How does a small protein grip a surface where oily side chains lie among charged ones? Covering nonpolar groups releases ordered water, but covering a charge is costly unless it finds a partner. That is the problem posed by this site on a DUF1285 domain-containing protein from Rhodospirillales, and our binder is a nanobody. The structures here are models, so every effect on binding is a prediction.

Target: MTENLPNLSNLSRGGENNFPGPVGFTPRPGQIVCGDIDMRIDAQGLWHYLGSPIGRMELVKLFATVLRRDEAGDHWLITPAEMCRIRVDDAAFMAIELTTSGHGRDQEISFRTNIDQVFTLSDQHPLRIEIHPQTQEPAPYLALDHGLEAKLARPVFYEMVDLGVAEMVEQAHIYGVWSKGHFFPIGNMEDIEAP

Starting nanobody: QVQLVESGGGLVQAGGSLRLSCAASGSISSALSVGWYRQAPGKERELVAAIFVGGSIDYADSVKGRFTISRDNAKNTVYLQMNSLKPEDTAVYYCNFRRIRKSPSDSGRYDYWGKGTPVTVSS

Co-folded model of the target and the binder:
């Protein structure tokens, strides 16, 4: 049995202080802003506590239910008693599987995360793609609940790209995907001429 | 119908460089993606580098910082500059072109491959 596993009923382990809370969030009466705790989600979506991977998936899923990303982009575990900031290297989750149903504009594209959540690409869970300014590598993100995101794993991103079509949008040719009756741009076709 | 012809492969010592070229018989400027894959004996074909619609580029982790993909749309040619070559880079390198589908129901040929150009990196 491990004595150093994190516990939702006492996240801070006595690390309380006068730390600024999550931006856009007002603490409830009796709720403590406990500052930084030594918990980290790495770039692969793996959770670490006190520098060691958390090996129990059910514990990770439990912590994910209280994870929030504030308006400043910081990540917090928010319980009725405590609000503790954690480190997230990239996105809190990885989308590791893609499934589809339907065809054409009736297509629905769904993603499964590394902790078995399922989200459908939609106006409530839109796609955002960043391009690294120096390497030109894409960093595609699916918006989740509570400001959180899932980064699409490389094979999943390519599966999504293969489902796309060209559409005329405001007199520009745009490549993107249809899901749940909405079109999600991936790239402008005028930018197809690469470096 | 697009045809792709690779050139520039060969035998090179570890630490050396090669530049691969892929000449396309049709325009590559409107492609969904253009890129390079490789297949070592007994292994599955894997992505090396690709340029996607919108201009984004993806490199395999094993080649980042050593390989550079580029293209010349006027010549319908895609290049792979391979520097600091390692024996692990030994493979047949294939040029790949993927066209943009006109609609979700477009069932025409989408994916085009060259015949490959072998690269051997000696230790």
């Amino acid at each position: 049995m491990t004595e150093n596993l994190p516990n939702l009923s006492n996240l801070s382990r006595g690390g309380e202080n006068n730390f600024p809370g999550p931006v856009g969030f007002t603490p409830r009466p009796g709720q403590i802003v406990c500052g930084d705790i030594d918990m980290r989600i790495d770039a692969q979506g793996l959770w670490h506590y006190l520098g060691s991977p958390i090996g129990r998936m059910e514990l990770v899923k439990l912590f994910a239910t209280v994870l929030r990303r504030d308006e400043a982009g910081d990540h917090w575990l928010i319980t009725p008693a405590e609000m503790c900031r954690i480190r997230v290297d990239d996105a809190a989750f990885m989308a590791i599987e893609l499934t589809t149903s339907g065809h054409g504009r009736d297509q629905e594209i769904s993603f499964r995360t590394n902790i078995d959540q399922v989200f459908t690409l939609s106006d409530q869970h839109p796609l955002r793609i960043e391009i690294h300014p120096q390497t030109q590598e894409p960093a595609p993100y699916l918006a989740l609940d509570h400001g959180l995101e899932a980064k699409l794993a490389r094979p999943v991103f390519y599966e999504m790209v293969d489902l796309g079509v060209a559409e005329m949008v405001e007199q520009a040719h745009i490549y993107g995907v249809w899901s749940k009756g909405h079109f999600f741009p991936i790239g402008n076709m005028e930018d197809i001429e690469a470096p | 119908q697009v045809q792709l012809v690779e050139s520039g492969g060969g035998l090179v010592q570890a630490g050396g460089s090669l530049r691969l070229s892929c000449a396309a018989s049709g325009s590559i400027s409107s492609a969904l993606s253009v890129g390079w894959y490789r297949q070592a004996p007994g292994k599955e074909r894997e992505l090396v580098a690709a340029i996607f619609v919108g201009g984004s580029i993806d490199y395999a982790d094993s080649v980042k910082g050593r390989f550079t993909i580029s293209r010349d749309n006027a010549k319908n040619t895609v290049y792979l500059q391979m520097n600091s070559l390692k024996p692990e880079d030994t493979a047949v390198y294939y040029c790949n072109f993927r066209r943009i589908r006109k609609s979700p129901s477009d069932s025409g040929r989408y994916d085009y491959w060259g015949k490959g150009t072998p690269v051997t990196v000696s230790s």

Numbering runs sequentially along each chain, not by an antibody scheme. Every change is made in the binder, on the running best, which is initially the starting nanobody.

## Position 100

What happens with I100L, which moves a branch point in CDR3? It is expected to reduce affinity. Isoleucine rests against target Y175 and M189, whereas the leucine candidate cannot be placed reliably. Shape may matter here as well as oiliness.

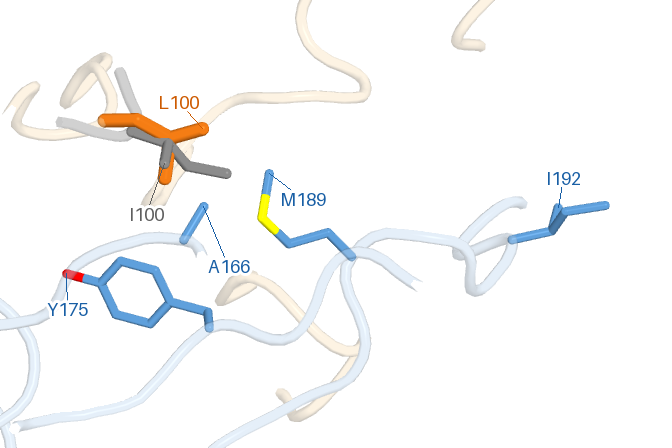
I100L near target Y175, M189 and I192, with the old side chain gray, the new one orange and target residues blue. Here and below, any dashes link polar atoms that lie close in one sampled model; a bond that most other predictions lack is treated as absent in the text.

## Position 29

How does S29N in CDR1 fare? Affinity is expected to hold steady. Serine only grazes target I192, and asparagine finds no lasting partner. Binder R98 also loses its salt bridge to target D162, without an evident cost.

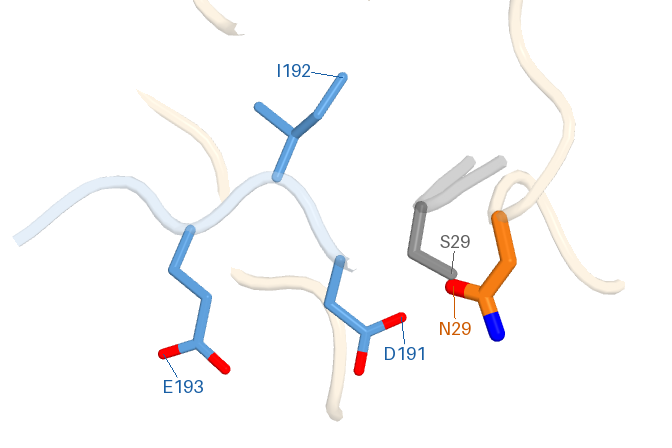
S29N near target D191, I192 and E193.

## Position 57

What does I57V do in CDR2? It is expected to leave affinity much the same. Valine keeps the packing and backbone hydrogen bonding with target Q136, though the backbone bond to E137 goes. Isoleucine's extra carbon seems dispensable.

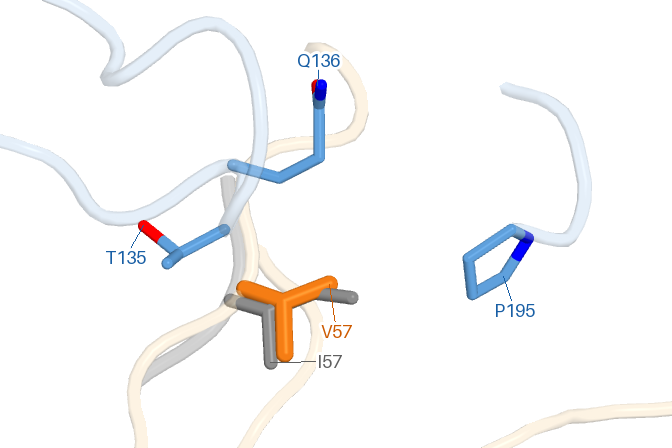
I57V near target T135, Q136 and P195.

## Position 58

And next door, D58Y? This change is expected to reduce affinity. Aspartate forms a salt bridge with target R154 and a hydrogen bond with Y158, despite the like charge of nearby E137. Tyrosine yields no trustworthy binding arrangement, perhaps because it removes the charge and adds bulk.

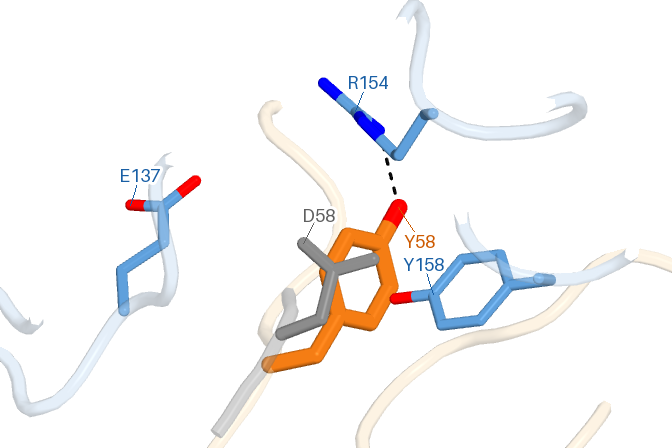
D58Y near target E137, R154 and Y158.

## Position 103

What comes of S103Y in CDR3? It is expected to reduce affinity. Serine merely brushes target V165, and with tyrosine the modelled complex is uncertain, so the contacts cannot tell us why.

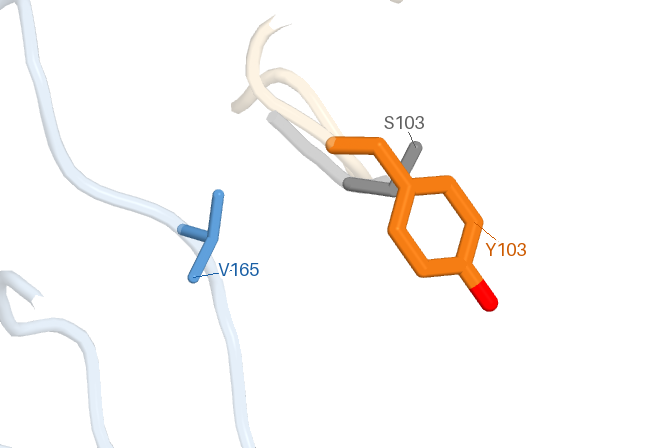
S103Y near target V165.

## Position 56

Back in CDR2, what about S56M? It is expected to enhance affinity greatly, and becomes the running best. Serine lies against target P138, while methionine also reaches I131, F157 and I186. Its long, flexible side chain probably fills a hydrophobic hollow that serine leaves open.

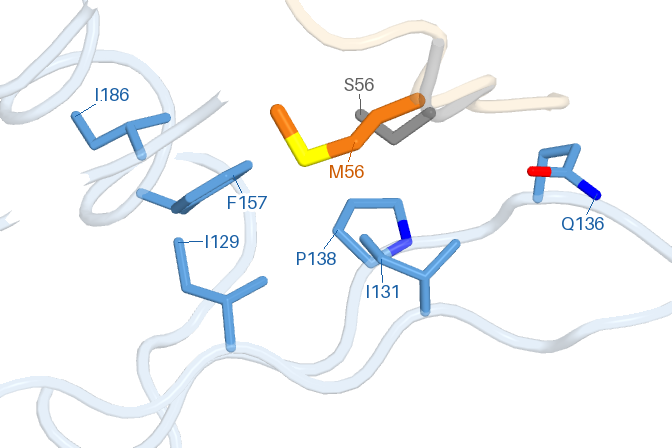
S56M near target I131, P138, F157 and I186.

## Position 58 again

How does D58E compare? Little shift in affinity is expected. Glutamate preserves the salt bridge to target R154 and the hydrogen bond to Y158, although binder N73 loses its bond to the target I192 backbone. Set beside tyrosine, this suggests that charge matters more than exact length.

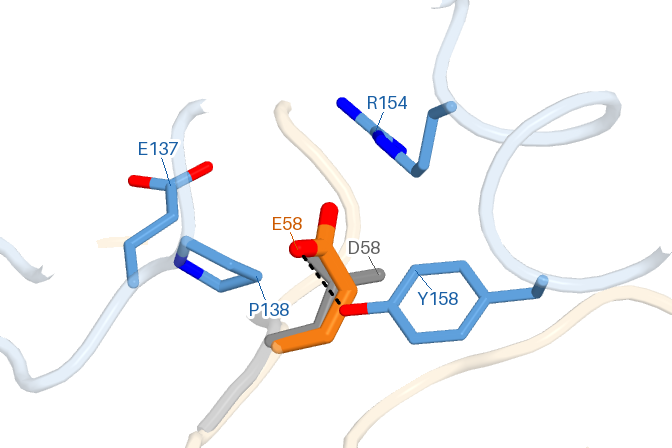
D58E near target E137, R154 and Y158.

## Position 29 again

With M56 in place, what does S29N do? Affinity is again expected to stay level. Serine now hydrogen-bonds to target E193, whereas asparagine only skims M189 and I192. Neither that bond nor the one from binder N73 to I192, also lost, appears essential.

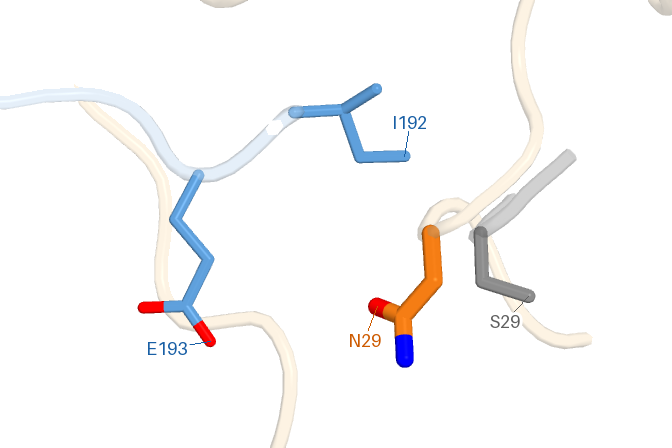
S29N near target I192 and E193.

## An acid at 29

What if the change is S29E? No real difference in affinity is expected. Glutamate gives up the bond to target E193 and just brushes I192, while binder R101 gains a hydrogen bond to the target D162 backbone. We keep serine for now.

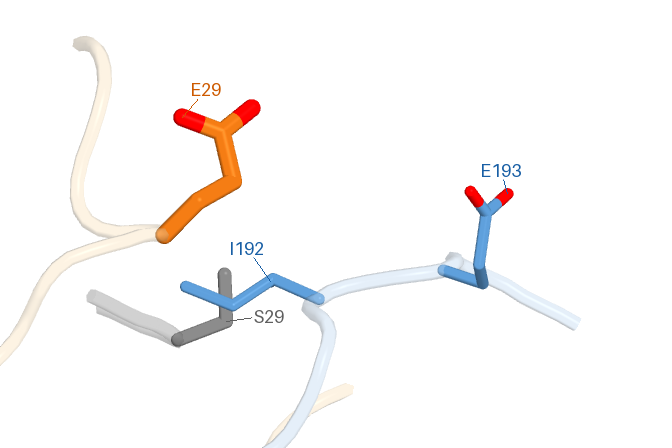
S29E near target I192 and E193.

## Positions 52 and 55

What follows from F52L+G55Y in CDR2? The pair is expected to enhance affinity substantially, and both changes enter the running best. Leucine maintains phenylalanine's contact with target Y158. Glycine hardly meets the target, but tyrosine lies against D191 and hydrogen-bonds to its backbone, while binder N73 loses its bond to I192. The added surface may help, but this candidate cannot divide the credit.

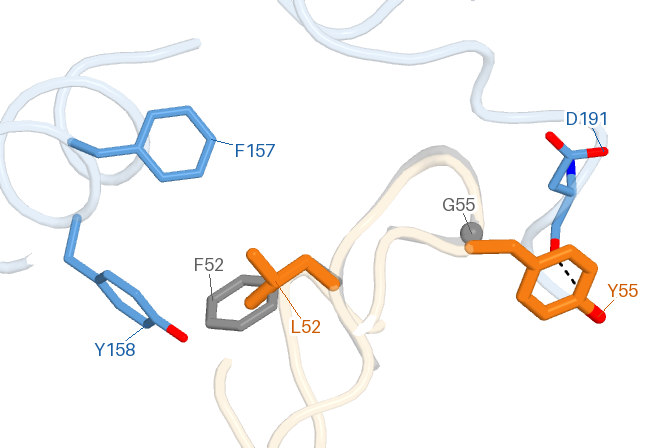
F52L+G55Y near target F157, Y158 and D191.

## A ring at 56

Where does M56F take us? It is expected to reduce affinity. Phenylalanine retains target I131, P138 and F157 and adds I129, but binder Y55 stops packing against D191 and gains a backbone bond to Q136. A rigid ring may unsettle the loop, so more contact need not mean a better fit.

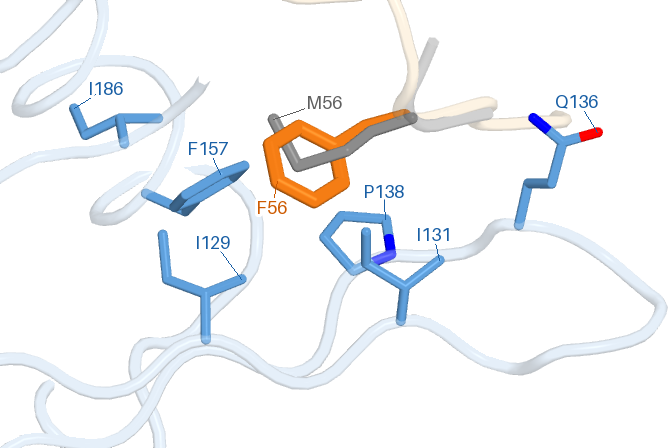
M56F near target I129, I131, P138 and F157.

## Positions 55 and 110

What about Y55K+Y110Q, spanning CDR2 and CDR3? Together they are expected to leave affinity about where it was, and neither is kept. Lysine still lies against target D191 but lacks tyrosine's backbone hydrogen bond. Position 110 stays peripheral, grazing target D162 and now Y175. Opposing effects could be hidden within the pair.

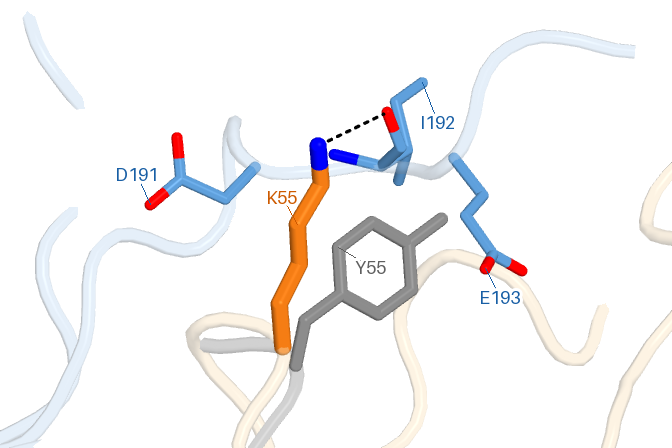
Y55K near target D191, I192 and E193.

## A hydrocarbon at 29

How does S29I turn out? It is expected to enhance affinity, giving a new running best. Serine skims target I192 and E193, and isoleucine has no persistent contact, so local contacts do not explain the result. Elsewhere, binder L47 settles against target R154 and Y158, and binder A50 against Y158, while L32 and D58 lose some packing. The benefit may come indirectly, through how the nanobody sits.

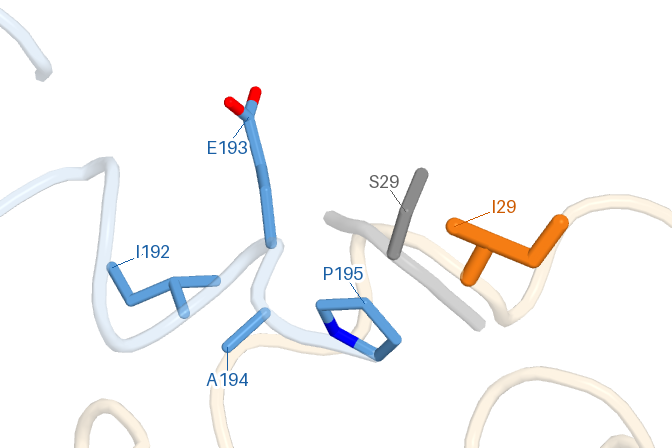
S29I near target I192, E193, A194 and P195.

## Position 52

What does L52M bring? It is expected to reduce affinity. Leucine now nestles against target F157 and Y158, and methionine keeps both and adds V161. The contacts show no obvious fault, though immobilizing a more flexible chain may carry a cost.

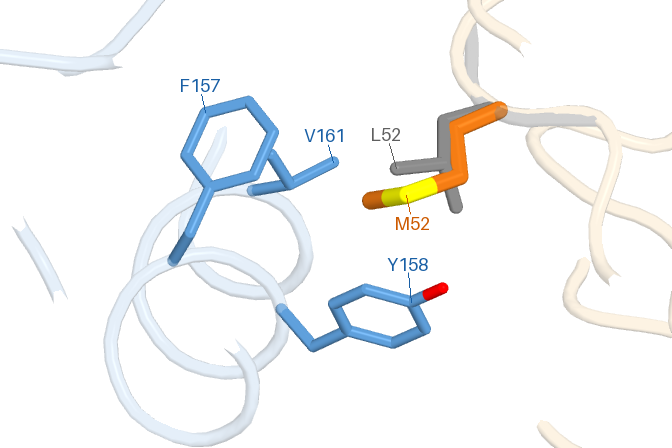
L52M near target F157, Y158 and V161.

## Position 55

What happens with Y55A? The change is expected to reduce affinity. In the running best, tyrosine touches target I131 and D191 and hydrogen-bonds to the I186 backbone. Alanine retains only D191, and binder V53 trades contact with I186 for M189. Since lysine was tolerated in its paired change, reach may matter more than the ring itself.

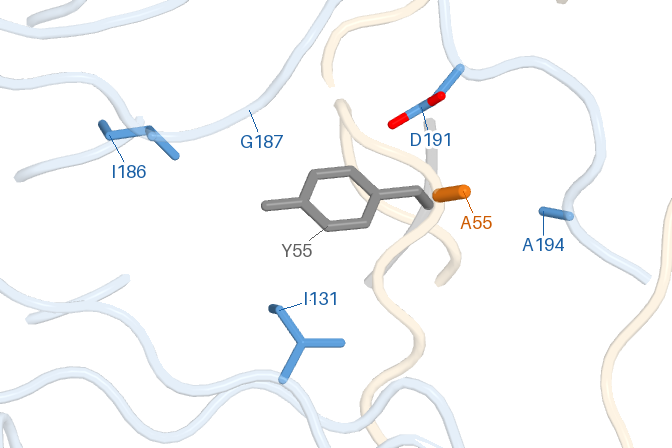
Y55A near target I131, I186 and D191.

## An amide at 52

And L52N, which is similar in size but polar? It is expected to reduce affinity sharply. Asparagine hydrogen-bonds to target Y158 but leaves F157, and binder L47 and A50 lose their packing. The new bond probably cannot repay the cost of stripping water from an amide beside aromatic rings.

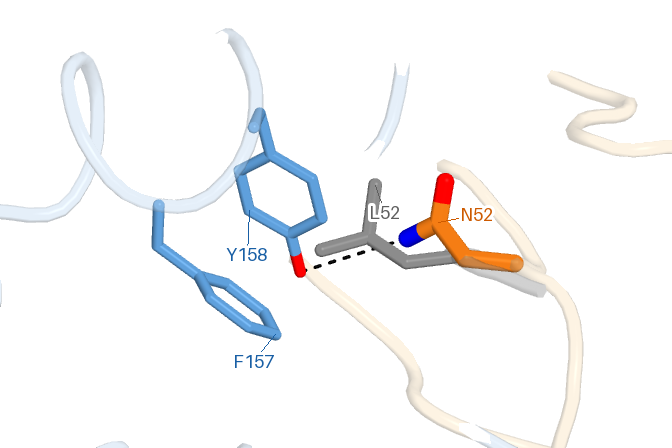
L52N near target F157 and Y158.

## An amide at 56

How does M56N fare? A large reduction in affinity is expected. Methionine fits against target I131, P138 and F157, whereas asparagine makes only glancing contacts. Binder L52, V53 and Y55 also lose hold of target F157, I186 and I131, respectively, suggesting that methionine supports a shared hydrophobic cluster.

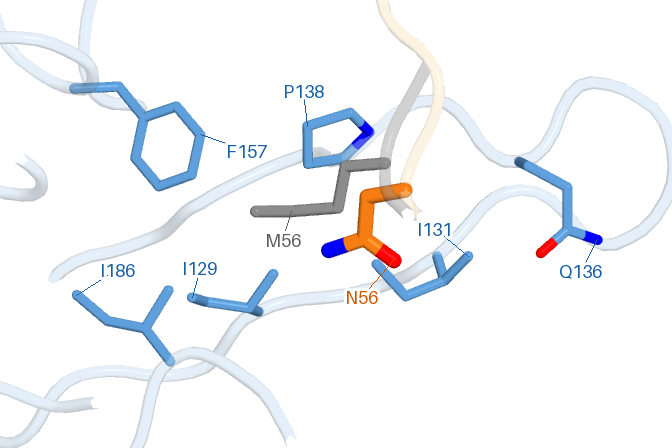
M56N near target I131, P138, F157 and I186.

## What does this target want?

The best design overall carries S29I+F52L+G55Y+S56M. It has a confidently modelled interface and is expected to bind far more tightly than the starting nanobody.

Final nanobody: QVQLVESGGGLVQAGGSLRLSCAASGSIISALSVGWYRQAPGKERELVAAILVGYMIDYADSVKGRFTISRDNAKNTVYLQMNSLKPEDTAVYYCNFRRIRKSPSDSGRYDYWGKGTPVTVSS

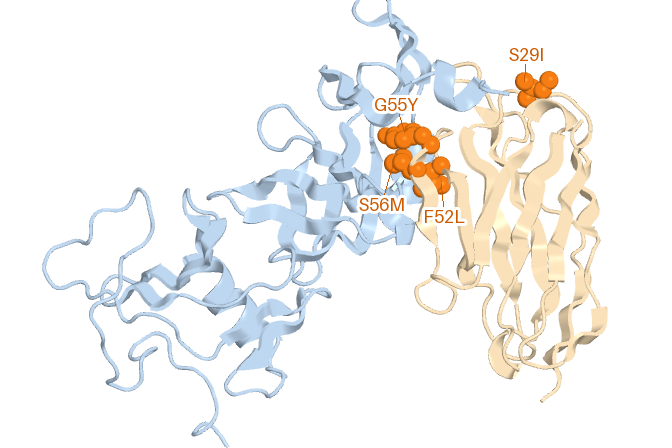
The whole final complex, with the target pale blue, the binder pale orange and side chains that differ from the start as orange spheres.

The predictions favor an interface centered on CDR2. Binder position 56 wants a long, flexible, nonpolar side chain among target I131, P138 and F157, and position 52 suits leucine against F157 and Y158. Position 55 favors reach toward target D191, as tyrosine provides.

Around this core, the models favor an acid at binder 58 facing target R154, and tolerate isoleucine or valine at 57, whose backbone pairs with target Q136. They prefer isoleucine at 100, against target Y175 and M189, and also at 29, for less clear reasons.

They argue most strongly against asparagine at 52 or 56, and also against methionine at 52, alanine at 55, phenylalanine at 56, leucine at 100 and tyrosine at 58 or 103. What the predictions favor is nonpolar side chains shaped to the oily patch, with complementary charge beside it.